# Fitting a minibinder to a PTS fructose IIA component

How does a small helical protein grip a surface where greasy side chains sit beside exposed backbone? The target, the PTS system fructose IIA component from Atopobiaceae, presents a loop of leucine, methionine and glycines next to a helix that mixes hydrophobic and amide side chains. A binder has to cover the nonpolar parts while compensating any polar groups it strips of water.

Target sequence: MVGCIITGHGDFAQGLMSALEMIAGPQNATQAVIFHEDEAATFGVRLTHAIDEAIEQFGSVLVCCDLMGGTPFNQAMLAAADKPVEIVTGCNLGMLLELTSSQSSASSAQELAQIAQDAGKESVAHISPSQISAHTDNQDTLDISDEGDGI

Starting binder, 87 residues: SDEEKELIKEMFDESGKNGAREIESGKKQIDDGDEEGKKKLEEIKDNYIEDLEKLYEIFKKKYPDFADELKKVLEQIKEKLEKALNN

Predicted starting complex, target first:
């Protein structure tokens, strides 16, 4: 089992955690660490504490950040020094859905990080409905009705 | 490795962009008479810059011949912050 921490600016981590739990149910190995501007002085300690506790509980941790170079990312880098911690950036819901299904079977945080990175990239696409409609008899047309437009 | 150096450079470049955005936002707040602007700039000075300095020292030890490129980014953020605080 690899632990997971979601972090980012404002309500980013809380919003993603809420959406993740709506789709995939309760998550007992994933938590959110929230960064608001009025908490800048305490955020580093809170994030470090969450990382260290997750290492004690799970043995290793994947930290999912909103973006590279922001305070959540920089503090995660500092807290991760010489620890079994991996970091991914550009966290999105597609990333989280895939990594949570793989958390118990992954052999390391590094393996889970690779799964998360690939899923996050694959979940981002540009869809042009007008181009698809204009090319309805084109063999390259995506079938939007079959792509799990569900929940 | 060269791949690690590229990633470290990207991390510092993104930090430079993010720092510049936050400094400019805080300066605009000060210009608009919003007292949160000064607080934002002081937090950048006390927390964000310190975080980057700690990261710089870690990466300088690992890649000492690469340190000058990272220091340029850090000094640019510091210089921008000093101008914003003094004006």
């Amino acid at each position: 089992m690899v632990g997971c921490i979601i972090t980012g600016h404002g309500d980013f981590a809380q919003g993603l955690m809420s959406a993740l739990e709506m789709i995939a149910g309760p998550q007992n190995a994933t938590q959110a660490v929230i960064f608001h501007e009025d908490e800048a002085a305490t955020f580093g300690v809170r994030l470090t504490h969450a990382i260290d506790e997750a290492i004690e509980q799970f043995g290793s941790v994947l930290v999912c950040c909103d973006l590279m170079g922001g305070t959540p990312f920089n503090q995660a880098m500092l807290a991760a020094a010489d620890k079994p911690v991996e970091i991914v950036t550009g966290c999105n819901l597609g990333m989280l859905l895939e990594l949570t299904s793989s958390q118990s079977s992954a052999s390391s945080a590094q393996e889970l990080a690779q799964i998360a990175q690939d899923a996050g990239k694959e979940s981002v696409a540009h869809i042009s409905p007008s181009q698809i409609s204009a090319h309805t008899d084109n063999q390259d047309t995506l079938d939007i009705s079959d792509e799990g437009d569900g929940i | 490795s060269d791949e690690e150096k590229e990633l470290i450079k990207e991390m510092f470049d993104e930090s430079g962009k993010n720092g510049a955005r936050e400094i400019e936002s805080g300066k605009k707040q000060i210009d608009d008479g919003d007292e949160e602007g000064k607080k934002k700039l002081e937090e950048i000075k006390d927390n964000y810059i310190e975080d980057l300095e700690k990261l710089y020292e870690i990466f300088k030890k690992k890649y000492p011949d690469f340190a000058d490129e990272l220091k340029k980014v850090l000094e640019q953020i510091k210089e921008k912050l000093e101008k914003a605080l003094n004006n």

All structures and outcomes here are computed, and none is measured experimentally. Each trial mutates the incumbent, the best design so far.

## Trial 1: leucine 55 to alanine

Leu55, on the binder's second helix, rests against target Asn74, Met77 and Leu78. With alanine there, predicted affinity is essentially unaltered. Ala55 only grazes Leu78, and binder Tyr48 loses its hydrogen bond to the target's Gly69 backbone. Leucine's bulk seems dispensable here, but the incumbent stays.

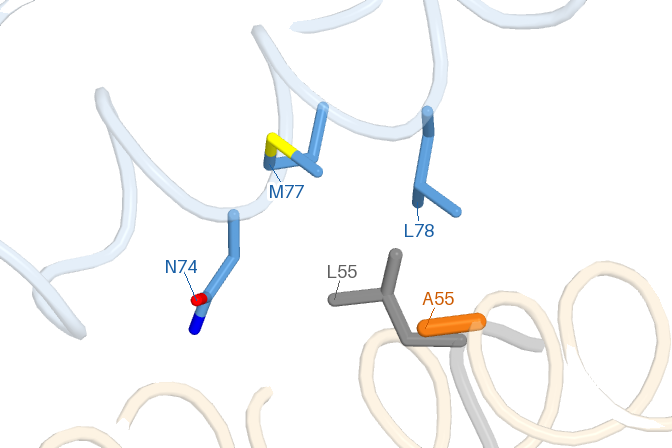
Leucine 55 to alanine beside target Asn74, Met77 and Leu78, with the old side chain gray, the new one orange and target residues blue. In every panel, a dashed line is a polar contact in that particular model; the discussion ignores those that don't recur across predictions.

## Trial 2: serine 15 to glycine

Ser15, on the binder's first helix, hydrogen-bonds to the backbone of target Gly69. Following its mutation to glycine, the binder is predicted to bind more weakly. Gly15 hardly reaches Gly69. The missing hydroxyl is the likely cause, though glycine may also loosen the helix.

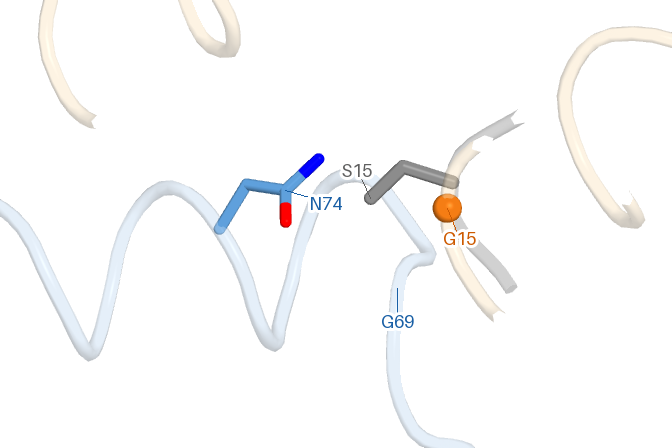
Serine 15 to glycine, with target Gly69 and Asn74.

## Trial 3: glutamate 10 to phenylalanine, leucine 52 to glutamine

Binder Glu10 lies against target Met68, while Leu52 brushes target Asn74. According to the prediction, the pair makes the binder worse at holding the target. Phe10 still meets Met68 and Gln52 hydrogen-bonds to Asn74, but binder Tyr48 loses its backbone bond and Leu55 leaves target Met77. The new bond may not repay those losses.

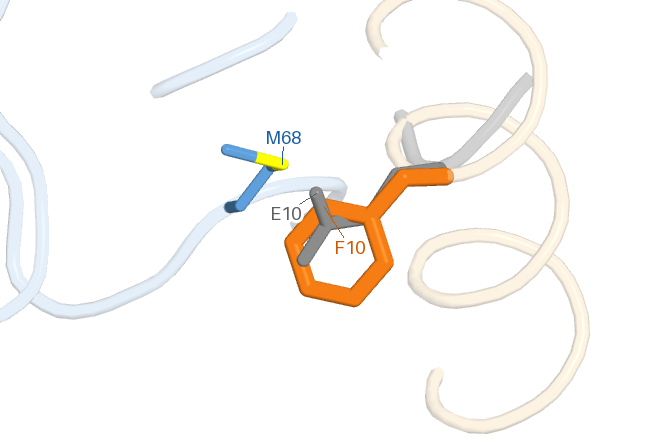
Glutamate 10 to phenylalanine, with target Met68.

## Trial 4: methionine 11 to isoleucine, leucine 52 to tyrosine

Binder Met11 nestles among target Met68, Phe73 and Met77; Leu52 skims target Asn74. With both mutations in place, modelled binding is far weaker than the incumbent's. Ile11 loses Met77, and Tyr52 finds no lasting partner. Branched isoleucine probably lacks methionine's reach, although the tyrosine may share the blame.

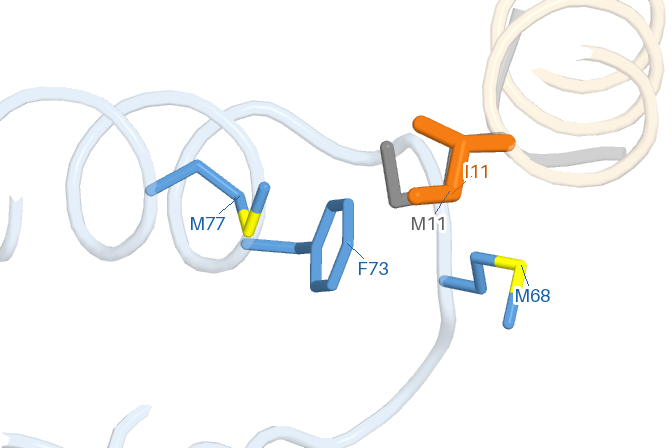
Methionine 11 to isoleucine, with target Met68, Phe73 and Met77.

## Trial 5: glutamate 10 to lysine, leucine 55 to phenylalanine

Binder Glu10 leans on target Met68, and Leu55 on target Asn74, Met77 and Leu78. Computed affinity improves over the incumbent, and both mutations are carried forward. The new residues keep the same partners, while binder Tyr48 loses its backbone bond. Lysine might suit a target that is acidic overall, but the contacts do not explain the gain or assign it to either mutation.

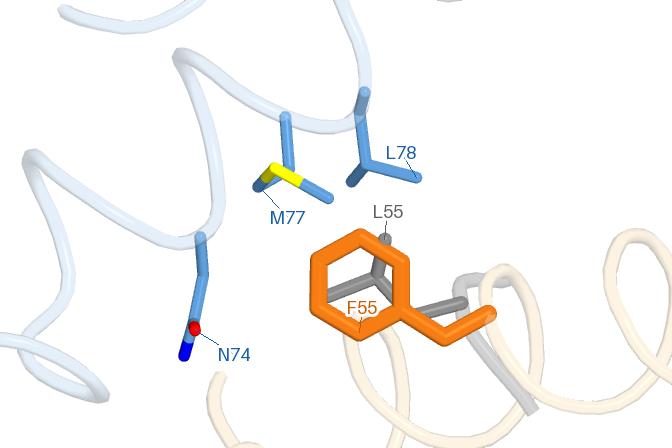
Leucine 55 to phenylalanine, with target Asn74, Met77 and Leu78.

## Trial 6: glutamate 14 to glutamine, lysine 54 to tryptophan

Binder Glu14 flanks target Met68, and Lys54 lies along target Leu78. Predicted affinity for this pair is severely compromised. Both replacements keep those partners, yet binder Met11, Asn18 and Asp51 lose their packing against target Met77, Gly69 and Leu78, respectively. Perhaps the bulky indole pushes the surfaces apart, though its effect is not isolated.

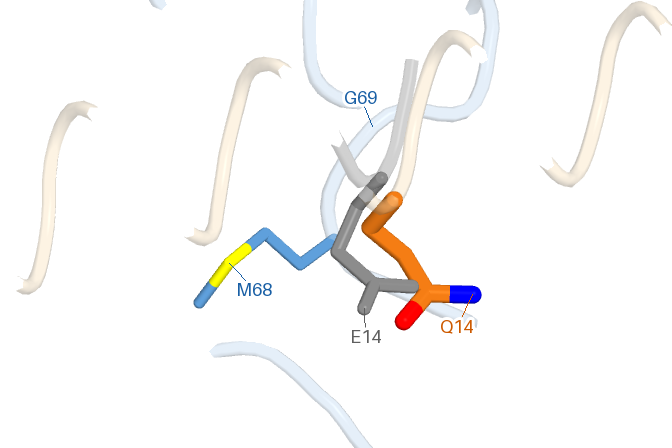
Glutamate 14 to glutamine, with target Met68 and Gly69.

## Trial 7: asparagine 18 to glutamine

Asn18, on the binder's first helix, hydrogen-bonds to the target's Met68 backbone and sits against Gly69. Following the mutation, the binder is expected to bind more strongly, and it becomes the incumbent. Gln18 trades those interactions for contact with target Leu67. The extra methylene plausibly gives a more comfortable fit along the loop, even at the cost of a hydrogen bond.

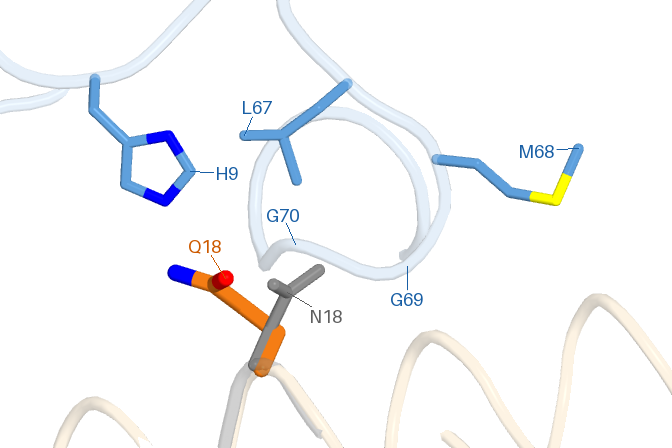
Asparagine 18 to glutamine, with target His9, Leu67, Met68, Gly69 and Gly70.

## Trial 8: glutamate 14 to alanine, leucine 85 to phenylalanine

Binder Glu14 touches target Met68; Leu85, on the third helix, has no persistent target contact. The prediction leaves this variant about as good at holding the target, and the incumbent stands. Ala14 still meets Met68, Phe85 makes no stable contact, and binder Tyr48 settles against target Gly70. The carboxylate at position 14 appears unnecessary.

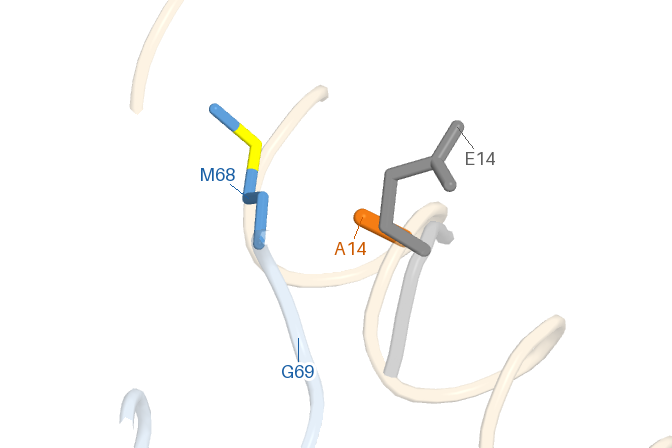
Glutamate 14 to alanine, with target Met68 and Gly69.

## Trial 9: serine 15 to aspartate, isoleucine 58 to valine

In the incumbent, Ser15 sits against target Gly69 and hydrogen-bonds to its backbone and to Asn74. Binder Ile58 grazes target Leu78. With these mutations in place, predicted binding is weaker. Asp15 keeps the Asn74 bond but shifts its backbone bond to Gly70, and Val58 loses touch with the target. Desolvating a charge against the loop may be costly.

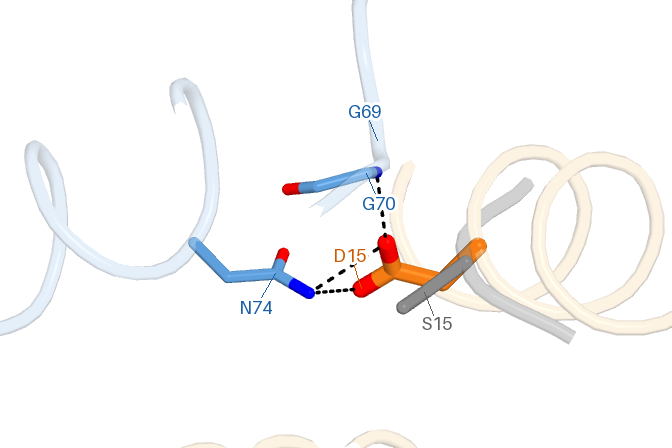
Serine 15 to aspartate, with target Gly69, Gly70 and Asn74.

## Trial 10: serine 15 to tyrosine, lysine 54 to tyrosine

Binder Ser15 bridges target Gly69 and Asn74, while Lys54 covers target Leu78. Computed affinity declines steeply from the incumbent. The variant has no reliable bound arrangement, so new contacts cannot be read. A ring probably overfills the serine's space, but Tyr54 could contribute too.

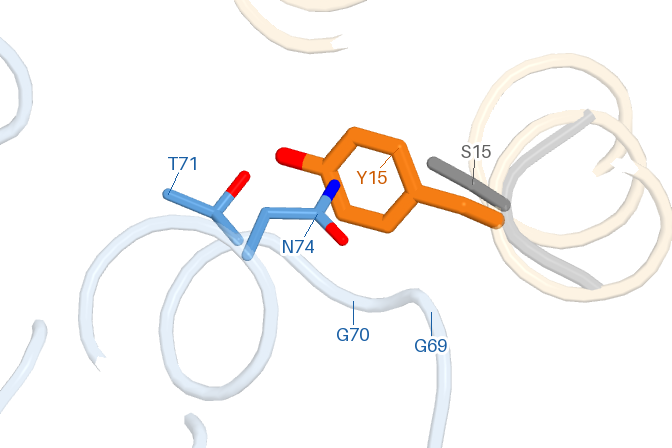
Serine 15 to tyrosine, laid onto the earlier design's pose, with target Gly69, Gly70, Thr71 and Asn74.

## Trial 11: glutamate 14 to methionine, aspartate 51 to leucine

Binder Glu14 adjoins target Met68. Asp51, on the second helix, hydrogen-bonds to target Gln75 and contacts Asn74 and Leu78. Modelled affinity for the pair is heavily compromised. Met14 retains Met68, but Leu51 keeps only Asn74. Losing the Gln75 bond and Leu78 contact likely outweighs a salt bridge gained between binder Lys40 and target Glu37.

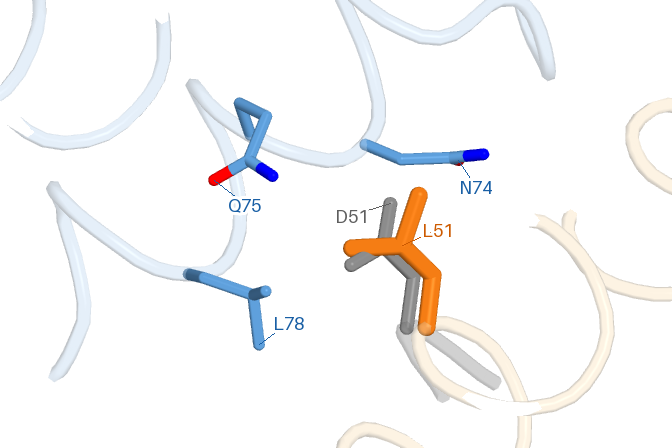
Aspartate 51 to leucine, with target Asn74, Gln75 and Leu78.

## Trial 12: methionine 11 to glutamate, glutamate 14 to arginine

Binder Met11 presses against target Phe73 and Met77, and Glu14 against target Met68. Following these mutations, the binder is predicted to bind far more weakly. No trustworthy placement on the target emerges. A carboxylate facing that hydrophobic patch is the obvious suspect, although the arginine is not tested separately.

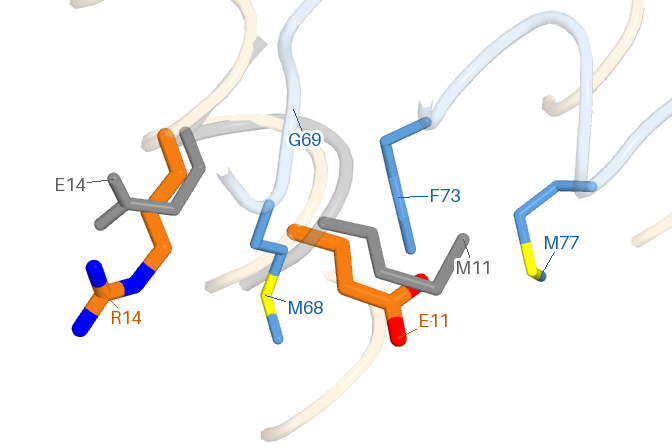
Methionine 11 to glutamate and glutamate 14 to arginine, with target Met68, Gly69, Phe73 and Met77.

## Trial 13: phenylalanine 55 to leucine, leucine 85 to phenylalanine

Binder Phe55 covers target Asn74, Met77 and Leu78, whereas Leu85 has no regular target partner. According to the prediction, the pair makes the binder better at holding the target, and both are kept. Leu55 has the same neighbours, and Phe85 gains none on the target, so the contacts leave the improvement unexplained. Leucine may fit more easily, or Phe85 may act through the binder's fold.

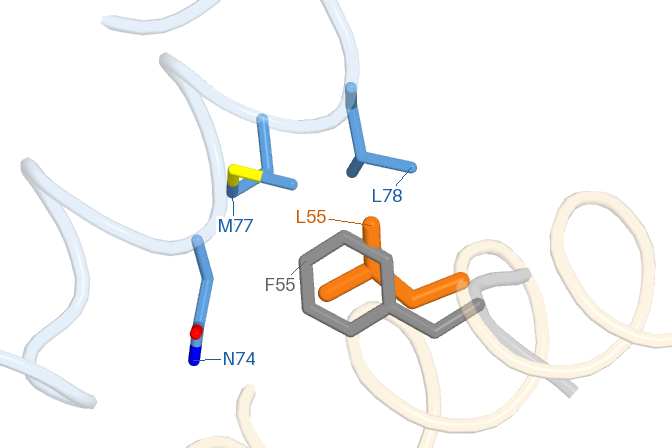
Phenylalanine 55 to leucine, with target Asn74, Met77 and Leu78.

## Trial 14: glutamine 18 to asparagine, leucine 55 to tyrosine

Binder Gln18 now only skims target Leu67, Gly69 and Gly70, while Leu55 sits on the target helix. With both mutations in place, computed binding is far weaker than the incumbent's. Asn18 regains its Met68 backbone bond, and Tyr55 keeps leucine's partners while bonding to the Asn74 backbone. These bonds may not repay the cost of burying polar groups.

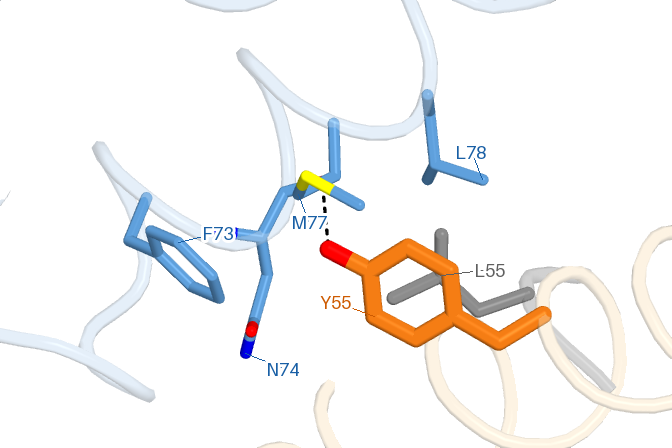
Leucine 55 to tyrosine, with target Phe73, Asn74, Met77 and Leu78.

## Trial 15: lysine 17 to arginine, glutamine 18 to asparagine

Binder Lys17 has no sustained target contact, and Gln18 lightly touches the loop. Predicted affinity declines from the incumbent. Arg17 remains unengaged, while binder Asn18 bonds to the backbone of target Met68 and Gly69, and Tyr48 to that of Gly70. Binder Ser15, however, loses its hold on Gly69, suggesting that asparagine competes with it here.

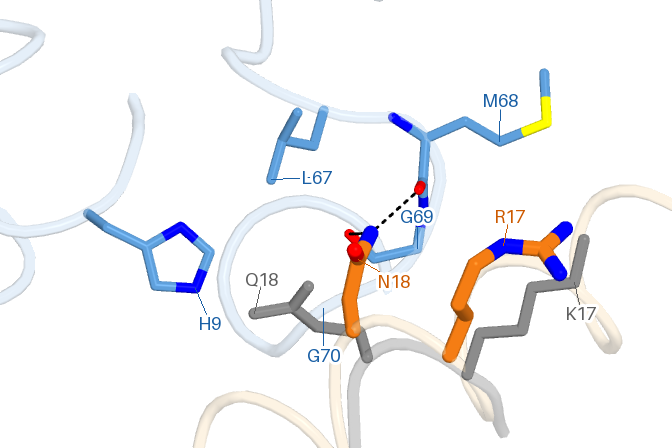
Glutamine 18 to asparagine and lysine 17 to arginine, with target His9, Leu67, Met68, Gly69 and Gly70.

## Trial 16: serine 15 to asparagine, tyrosine 48 to asparagine

Binder Ser15 bonds to target Gly69 and Asn74, while Tyr48 brushes those residues, Gly70 and Thr71. Expected affinity for the pair is greatly compromised. Asn15 moves its backbone bond to Gly70, as aspartate does, and Asn48 grazes only Thr71. Binder Asp51 also loses target Leu78. Crowding at position 15 and removal of the ring may both matter.

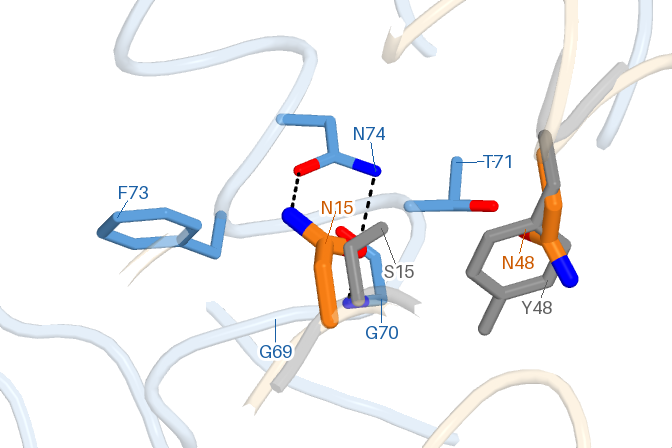
Serine 15 to asparagine and tyrosine 48 to asparagine, with target Gly69, Gly70, Thr71, Phe73 and Asn74.

## The final design and what the target favors

The best design comes from trial 13: SDEEKELIKKMFDESGKQGAREIESGKKQIDDGDEEGKKKLEEIKDNYIEDLEKLYEIFKKKYPDFADELKKVLEQIKEKLEKAFNN

It carries glutamate 10 to lysine, asparagine 18 to glutamine and leucine 85 to phenylalanine, with position 55 back at leucine. Its predicted binding is far better than the starting design's, and its interface is confidently modelled.

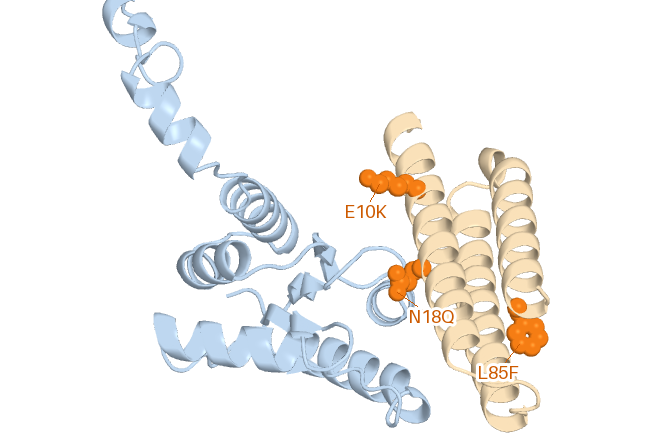
The final complex, with the target pale blue, the binder pale orange and side chains that differ from the start as orange spheres.

On the binder's first helix, the predictions favor a flexible hydrophobe, Met11, against target Met68, Phe73 and Met77, and a small hydroxyl side chain, Ser15, bonding to target Gly69 and Asn74. Binder Lys10 and Glu14 flank Met68, with alanine apparently tolerated at 14. Glutamine is preferred to asparagine at 18, the only gain traced to a single mutation.

On the second helix, they favor polar Asp51 bonded to target Gln75, Lys54 along target Leu78, and a nonpolar residue at 55. Binder Lys40 and Lys62 form salt bridges with target Glu37 and Asp82, although neither lysine is tested by mutation.

Mostly through paired mutations, the predictions argue against replacing Ser15, putting branching or charge at 11, making 51 hydrophobic, or placing aromatic rings at 54 or tyrosine at 55. They favor preserving the fit around the glycine loop and the neighbouring hydrophobic patch over simply adding hydrogen bonds.